# How point mutations affect a minibinder against a PglD N-terminal domain protein

The starting design is a 78-residue minibinder that lays one helix and one strand against its target, a PglD N-terminal domain-containing protein from Bacteroidota. All structures and binding outcomes here are computed predictions, and none comes from an assay.

Target sequence: MTQLFFSEYEEAESGIPLVIFGAGGLGREVLLLVQQLNAATAPAAWNVRGFYDDHAPATATVAGLPYLGTSADLNATPEPLAVAVAVGSPASRAAVVARLTSGQLSFPVLVHPQVALAPRQRIAVGEGSIIQQGCFLTCDITLGRFVLLNLGCTIGHDAVLGDFSSLMPHANVSGATQLGAGTYLGTNTTVIQGIIIGENTIIGAGAVVVRNLPANITAVGVPAKAIGC

Starting design: MRRTFKTVEEAEKLQRKQAEFILRQLNKANGTDYELKLIDIEEEKLEDGSIYKFTFAFFDKDGELVVSISNPGFVPNQ

Structure prediction before any mutation:
């Protein structure tokens, strides 16, 4: 790994100012993603300024960068800032985005440099979406706004993932699957071909979804079944 | 709430700049020479302005679509 990328960018040029909302573990993972993006380009696209979170972290710095304040402080920024919203829960991420109303803020798409994107894939991605390392996307896929594909997800052909969907590491979505807005797929879940999952439904880690699921439920197990209505 | 812009032109300009940065990152990471095009602008009229959604797409030299990125923005009534 070349230290020159970080030193050179800080001293010679600055990219688009970027901040990370979410000072927890996912926030630190998104920082790593942005650092890897900068290392993969010249000049660096992003000048990462620090973290915002509505819950102050225990220390004044997070992964060597400052904690800059709350969503209220971010909304008051006098300068344009790109914002990566590193909040895993769909509802929490949607709430954060709803609070960030300043016209000075933008929400870029972030795709890990090792994620392959090639001609004829025809993948559509909405603003604010984050695609982490190890994800495999095939073709004719639609990702909504602020979709989170965490590490190692697999997305099949013709899949449609609604706004604010969160797929945790190694979630596997087969072809022609439709995920409603705000769905949450826990670690190592599998959704078979042609399944429709309603909005805000939560799939527990390790579950295998073999039938359509309605909105607003939690389903677990193999096969996945609703719990706690 | 979506980002607010003074004009449609300002909204498009910012959204294009951000799409161009994504394009540069993608081309560098993959060793490709994809090109950016604005392929769609959708308008949703509201009482106090309009929401515009800009769709920027990346194409290879043969015109094959790689990825498209959509960003909305709000423009108040002038």
């Amino acid at each position: 790994m070349t230290q020159l990328f970080f030193s050179e960018y800080e001293e010679a040029e600055s990219g688009i100012p970027l901040v990370i909302f979410g000072a927890g573990g996912l926030g630190r993972e998104v920082l790593l993603l942005v650092q890897q993006l900068n290392a993969a380009t010249a000049p660096a696209a992003w000048n990462v300024r620090g973290f915002y979170d509505d819950h102050a972290p225990a220390t004044a710095t997070v992964a060597g960068l400052p904690y800059l304040g709350t969503s209220a402080d971010l909304n008051a920024t006098p300068e344009p800032l790109a914002v990566a919203v590193a909040v895993g829960s769909p509802a929490s991420r949607a709430a954060v985005v709803a609070r960030l109303t300043s016209g000075q803020l933008s929400f870029p798409v972030l795709v890990h440099p090792q994620v392959a994107l090639a001609p004829r894939q025809r993948i559509a991605v909405g603003e604010g979406s984050i695609i982490q390392q190890g994800c495999f996307l095939t073709c004719d896929i639609t990702l909504g706004r602020f979709v989170l594909l965490n590490l190692g997800c697999t997305i099949g052909h013709d899949a449609v993932l609604g706004d604010f969907s969160s797929l945790m590491p190694h979630a596997n979505v087969s072809g022609a699957t439709q995920l409603g807005a705000g769905t949450y797929l826990g670690t190592n879940t599998t959704v078979i071909q042609g399944i429709i999952i309603g909005e805000n439904t939560i799939i527990g880690a390790g579950a295998v979804v073999v039938r359509n699921l309605p909105a607003n439920i939690t389903a677990v197990g193999v096969p996945a079944k609703a719990i706690g209505c | 709430m979506r980002r607010t812009f003074k004009t449609v032109e300002e909204a498009e300009k910012l959204q294009r700049k951000q799409a161009e940065f994504i394009l540069r990152q993608l081309n560098k990471a993959n060793g490709t020479d994809y090109e950016l095009k604005l392929i769609d602008i959708e308008e949703e009229k509201l009482e106090d302005g309009s929401i515009y959604k800009f769709t920027f797409a990346f194409f290879d030299k043969d015109g094959e679509l790689v990825v498209s990125i959509s960003n909305p923005g709000f423009v108040p009534n002038q």

The binder's third strand pairs with an edge of the target, with Val66, Ser68 and Ser70 making backbone hydrogen bonds along the target stretch from Arg122 to Glu127. Beside it, the first helix covers a largely hydrophobic surface. Binder Phe21 rests on target Ile16, Ile22 on Val109, Gln25 on Thr41 and Ala45, and Leu26 on Leu117, while binder Gln18 hydrogen-bonds to target Ser106. The binder's N-terminal loop lies near that same serine.

Each candidate is built on the reference, meaning the best design so far, and compared with it.

## 1. I69V

I69V is predicted to be tolerated. This strand residue touches target Val109 as either isoleucine or valine, so the extra carbon appears dispensable. Binder Asn30 also gains a hydrogen bond to the backbone of target Leu117, without evident benefit. The starting design remains the reference.

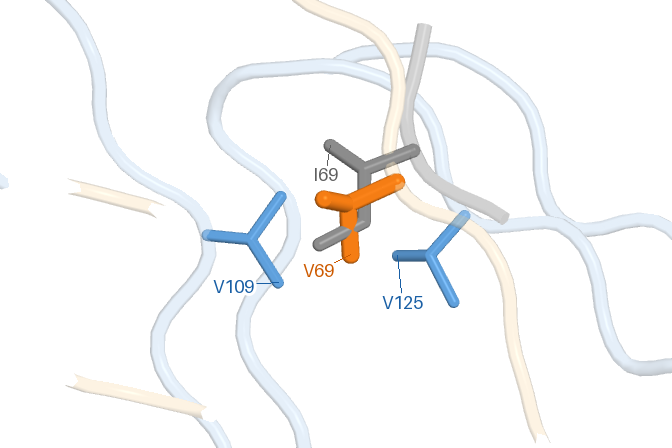
I69V is shown with the old side chain in gray, the new one in orange, and target Val109 and Val125 in blue. In every panel, a dashed line is a polar contact in that particular model; a bond that most other predictions lack is treated as absent in the text.

## 2. R3P

R3P is predicted to be advantageous and becomes the reference. In the N-terminal loop, arginine lies across target Leu105, Ser106 and Phe107, whereas proline keeps only the Ser106 contact. The neighboring binder Arg2 also stops sitting close to the like-charged target Arg145. The loop may settle more comfortably without the large arginine at position 3, though the contacts do not establish the cause.

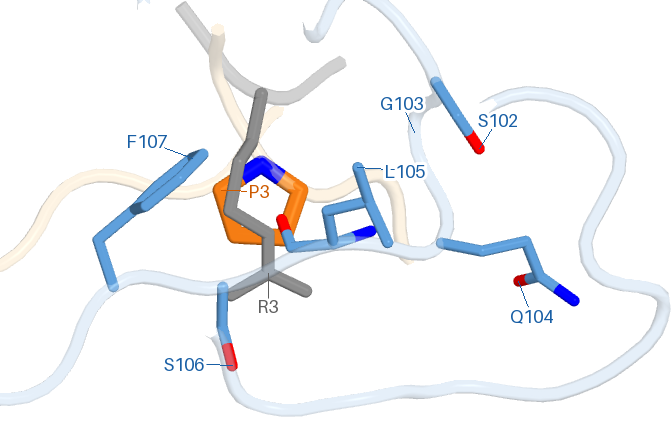
R3P is shown beside the target loop from Ser102 to Phe107.

## 3. Q25A

The prediction for Q25A is strongly advantageous, and the mutation is carried forward. Glutamine on the helix presses against target Leu37 and Thr41, while alanine only brushes those residues, Ala40 and Pro113. Binder Ile22 now reaches target Leu37, Leu110 and Val111.

A plausible reading is that the smaller side chain lets the helix seat more closely and bury its hydrophobic face. That apparently outweighs the loss of binder Tyr34's hydrogen bond to target Leu117 and of the contacts that binder Tyr34 and Glu64 make with target Pro119.

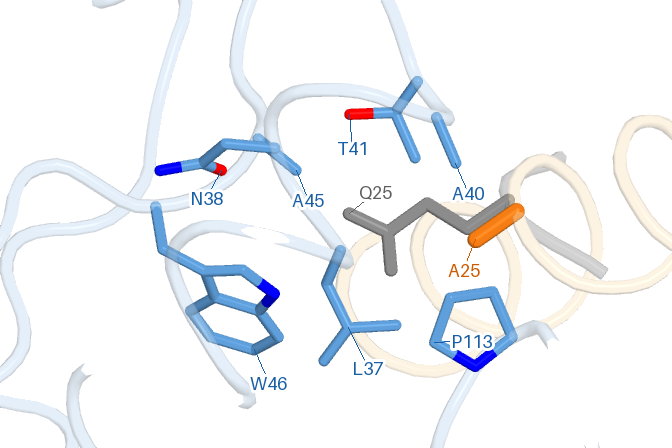
Q25A is shown among target residues including Leu37, Ala40, Thr41 and Pro113.

## 4. Q78D

Q78D comes out neutral in the prediction, so the reference stays. Neither glutamine nor aspartate at the binder's C-terminus holds a lasting contact with the target, leaving the new charge without an obvious partner. Binder Arg24 loses its packing against target Thr41 at no apparent cost.

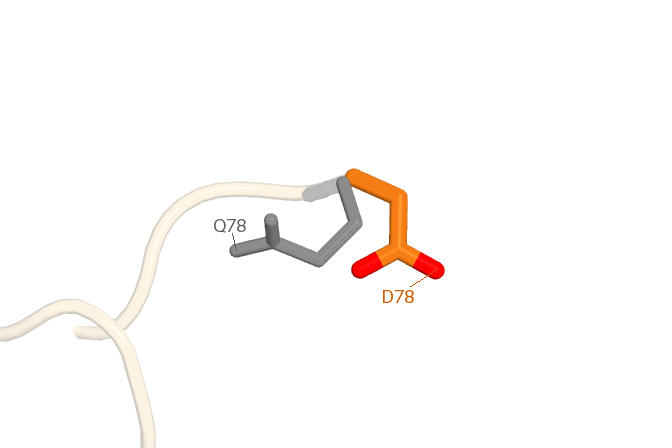
Q78D is shown with no target residue near enough to draw.

## 5. F5N

F5N is predicted to be severely damaging and is dropped. The binder's phenylalanine rests against target Phe6, but asparagine finds no stable partner. The loop around it loosens too: binder Pro3 leaves target Ser106, and binder Thr4 loses its backbone hydrogen bond with target Gly103.

The aromatic ring probably anchors this loop in a way that a small polar amide cannot. A new contact between binder Phe74 and target Gly103 does not make up the loss.

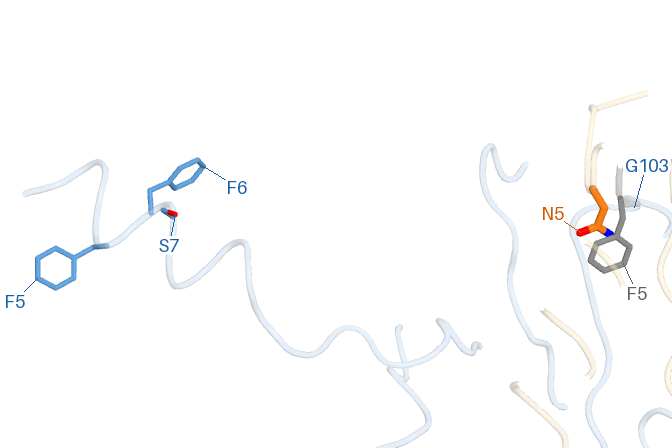
The binder's F5N is shown with target Phe5, Phe6, Ser7 and Gly103.

## 6. S68V

For S68V the predicted effect is damaging, and serine is kept. Valine preserves the strand's backbone bonds to target Ile123 and Val125 and adds a contact with Ala124. Binder Tyr34 and Glu64 even recover the interactions they lose with Q25A.

The helix, however, gives ground. Binder Leu26 leaves target Val111, and binder Arg24 and Asn30 lose hydrogen bonds to the target backbone at Thr41 and Val115. The branched side chain may shift the binder enough to unseat its helix.

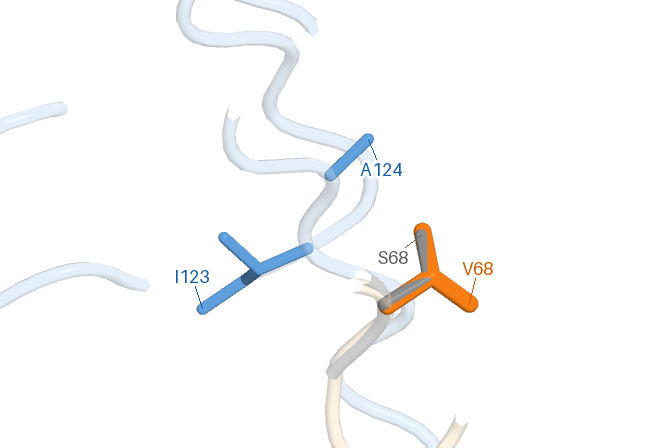
S68V is shown next to target Ile123 and Ala124.

## 7. R2K

R2K is expected to make little difference to binding, and the reference is unchanged. Arginine in the N-terminal loop leans on target Phe107, while lysine instead ends up near the positive target Arg145. That this goes unpenalized suggests that relief of charge repulsion is not the whole explanation for R3P.

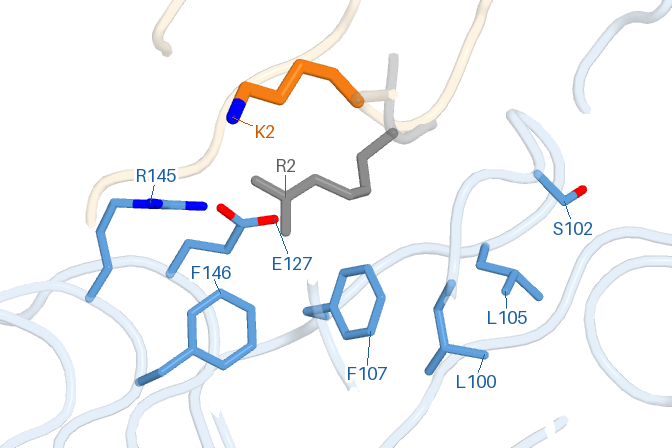
R2K is shown with target residues including Phe107, Glu127 and Arg145.

## 8. A25L

A25L is rejected, as it is predicted to be highly damaging. Alanine fits lightly among target Leu37, Ala40, Thr41 and Pro113. With leucine the binder cannot be placed reliably, so there are no new contacts to interpret. Since polar glutamine and hydrophobic leucine both fare much worse than alanine, size is the likely constraint on this part of the helix.

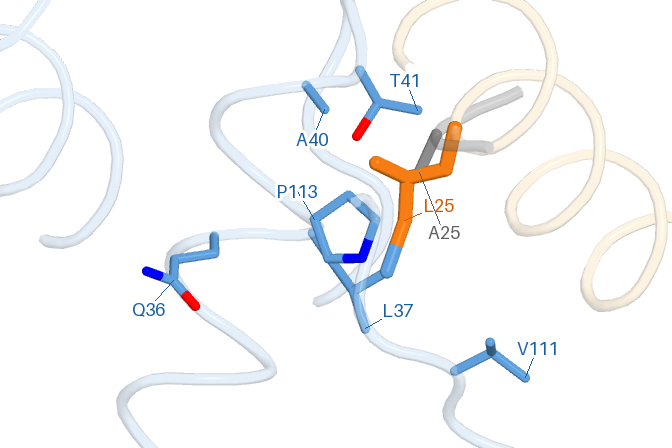
A25L is shown amid target residues including Leu37, Ala40, Thr41 and Pro113.

## 9. V66T

The modelled complex tolerates V66T, with no gain to carry forward. Threonine keeps the strand's backbone bonds to target Arg122 and Ile123 but gives up valine's contact with target Leu117. Both residues are beta-branched and suit a strand, so the backbone pairing may matter more here than the hydrophobic contact.

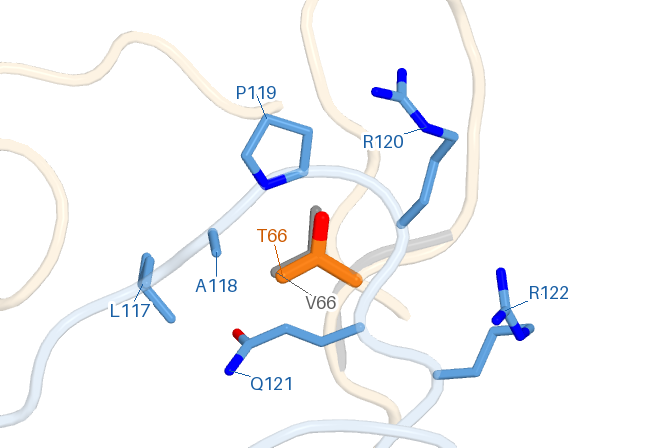
V66T is shown along the target segment from Leu117 to Arg122.

## 10. E64D

E64D leaves predicted binding about level and is not adopted. Glutamate in the loop before the third strand lies against target Arg120. The shorter aspartate keeps that contact and adds a salt bridge, while binder Arg24 loses its hydrogen bond to target Thr41. These changes may offset each other, or competition from water may leave the salt bridge worth little.

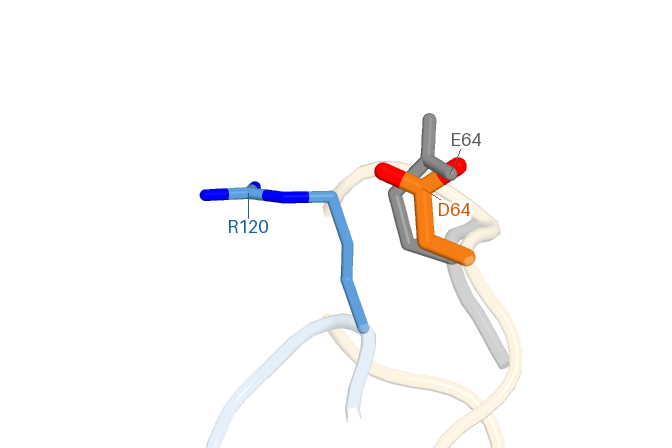
E64D is shown with target Arg120.

## 11. Q15Y

Q15Y is predicted to be advantageous, and it joins R3P and Q25A in the reference. Glutamine at this helix position has no persistent target contact, and tyrosine only grazes target Ser106.

Farther along the helix, binder Ile22 gains a contact with target Trp46 and binder Ala25 settles onto target Leu37, although binder Arg24 loses its hydrogen bond to target Thr41. The benefit may therefore be indirect, through better seating of the helix, but how tyrosine would cause that is unclear.

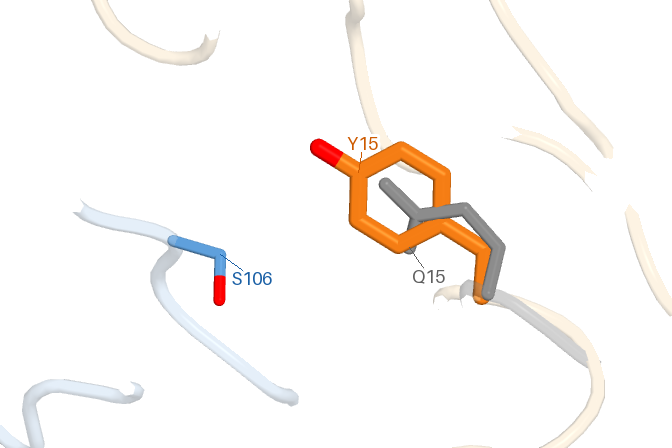
Q15Y is shown with target Ser106.

## 12. Y34M

With Y34M the prediction is essentially unchanged, so tyrosine stays. Both side chains reach from the loop after the helix to target Leu117, which suggests that a flexible hydrophobic chain can stand in for the ring. Binder Asn30 loses its contact with target Ala116 without a clear penalty.

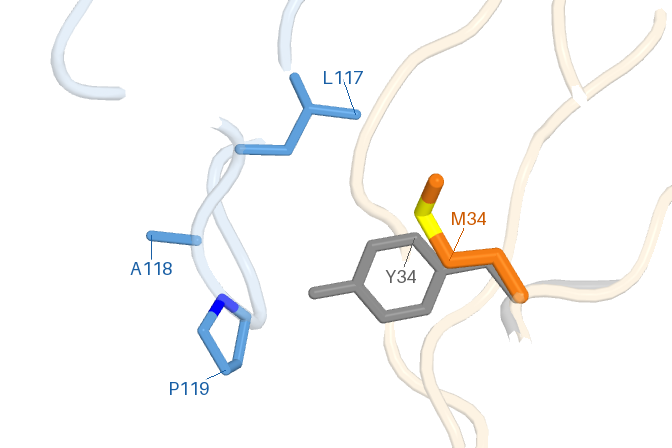
Y34M is shown near target Leu117, Ala118 and Pro119.

## 13. K17R

K17R is predicted to be tolerated but does not displace the reference. Lysine on the helix touches target Ile16 and hydrogen-bonds to the backbone of target Ser14. Arginine retains only the Ile16 contact, so the bond to that target loop seems to contribute little.

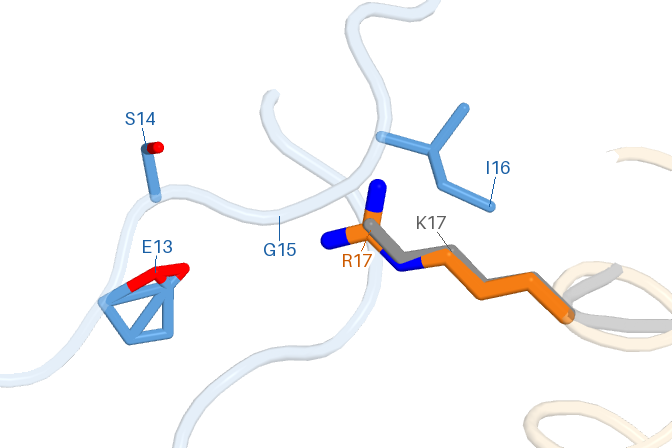
K17R is shown beside target Glu13, Ser14, Gly15 and Ile16.

## 14. R2P

The computed effect of R2P is neutral, and the reference holds. In the current reference, arginine just skims target Gly103, and proline makes no consistent contact. There appears to be little interaction to lose this close to the N-terminus.

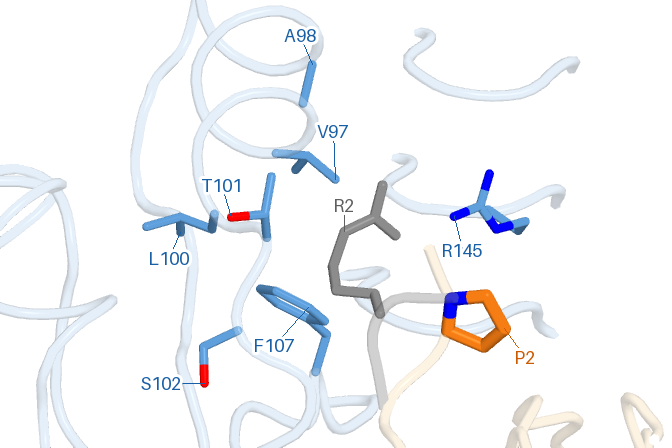
R2P is shown with target residues including Val97, Thr101, Phe107 and Arg145.

## 15. P3K

P3K is tolerated in the prediction, and proline is retained. Proline lightly touches target Gly103, Leu105, Ser106 and Glu127. Lysine hydrogen-bonds to the Gly103 backbone and lies along target Gln104, Leu105 and Ser106, yet gains nothing overall.

Because a flexible, positive residue matches proline in this background, neither rigidity nor charge removal alone readily explains the earlier gain over arginine.

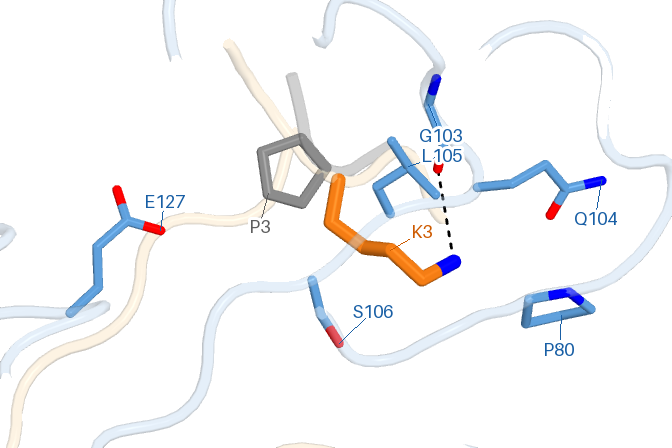
P3K is shown with target residues including Gly103, Gln104, Leu105 and Ser106.

## 16. R2K

R2K, now on the reference containing Tyr15, is again predicted to be neutral and is left out. This time lysine trades arginine's faint contact with target Gly103 for packing against target Val97 and a hydrogen bond to its backbone. Different partners with the same outcome suggest a mobile chain end.

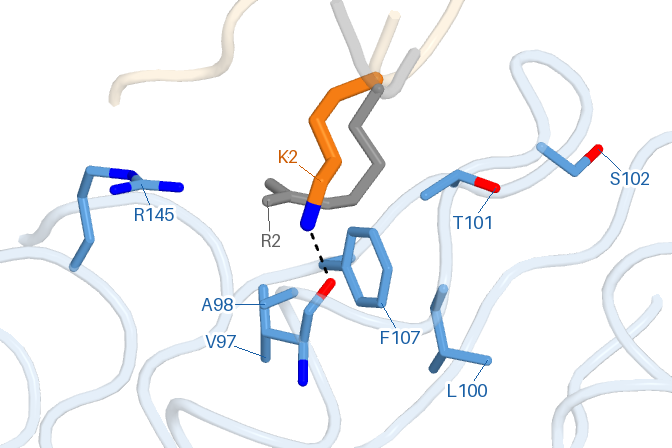
R2K is shown near target residues including Val97, Ala98, Leu100 and Thr101.

## 17. D60T

Predicted binding holds steady with D60T, as does the reference. Threonine keeps this loop's contact with target Pro119 but lacks aspartate's hydrogen bond to the backbone of target Arg120.

Its neighbors may compensate, since binder Glu64 forms a salt bridge with that arginine and binder Leu65 bonds to its backbone. On the helix, binder Asn30 exchanges its contact with target Ala116 for a hydrogen bond to the backbone of target Pro113.

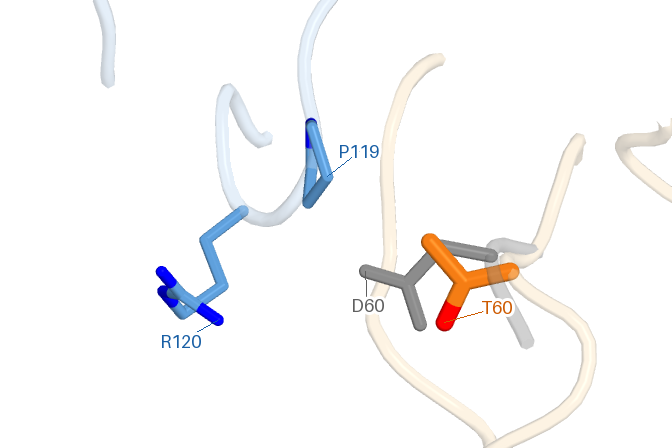
D60T is shown beside target Pro119 and Arg120.

## 18. R24K

R24K is predicted to be tolerated and is not carried forward. Either long, positive side chain extends from the helix to target Thr41, and lysine adds a hydrogen bond to its backbone. That bond comes and goes across the candidates without tracking their outcomes, so it is probably minor.

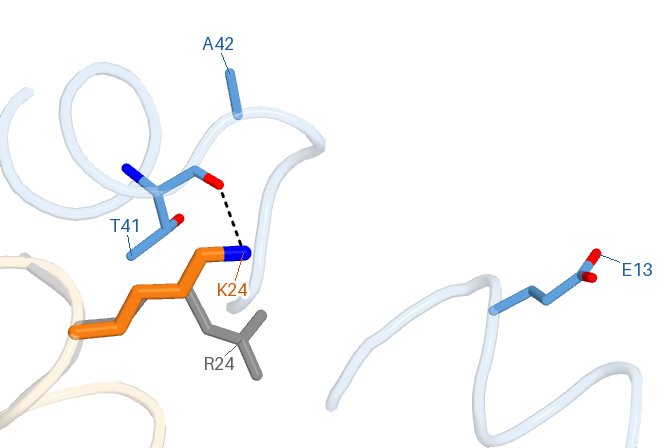
R24K is shown with target Glu13, Thr41 and Ala42.

## The final design and what the target favors

The best design is R3P/Q15Y/Q25A. It is predicted to bind far better than the start, and its interface is modelled with confidence.

Final design: MRPTFKTVEEAEKLYRKQAEFILRALNKANGTDYELKLIDIEEEKLEDGSIYKFTFAFFDKDGELVVSISNPGFVPNQ

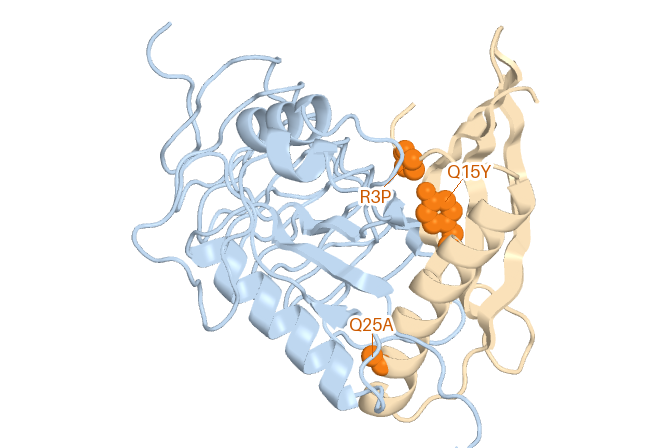
The whole final complex is shown with the target in pale blue, the binder in pale orange, and the side chains of R3P/Q15Y/Q25A as orange spheres.

The predictions favor a helix seated closely on the target's hydrophobic surface. Binder Phe21 covers target Ile16, Ala45 and Trp46, binder Ile22 meets target Leu37, Trp46, Leu110 and Val111, and binder Leu26 meets target Val111, Pro113 and Leu117. Binder Gln18 and Asn30 supply flanking hydrogen bonds. These positions are never varied, so their roles are inferred from contacts alone. The clearest tested preference on the helix is for a small side chain, alanine, at position 25, and tyrosine is preferred to glutamine at 15.

They also favor a strand paired with the target's edge through the backbone of binder positions 66, 68 and 70, with small serine preferred to valine at 68. Valine or threonine serves at 66, and isoleucine or valine at 69. In the N-terminal loop, the preference is for aromatic Phe5 and for proline over arginine at position 3, where lysine does about as well as proline.

The changes predicted to hurt are added bulk at binder position 25, a branched valine at 68, and a small polar residue in place of Phe5. The substitutions at 2, 17, 24, 34, 60, 64 and 78 make little difference, even when they add a hydrogen bond or salt bridge. Against this target, the predictions reward a close overall fit more than extra polar contacts at the rim.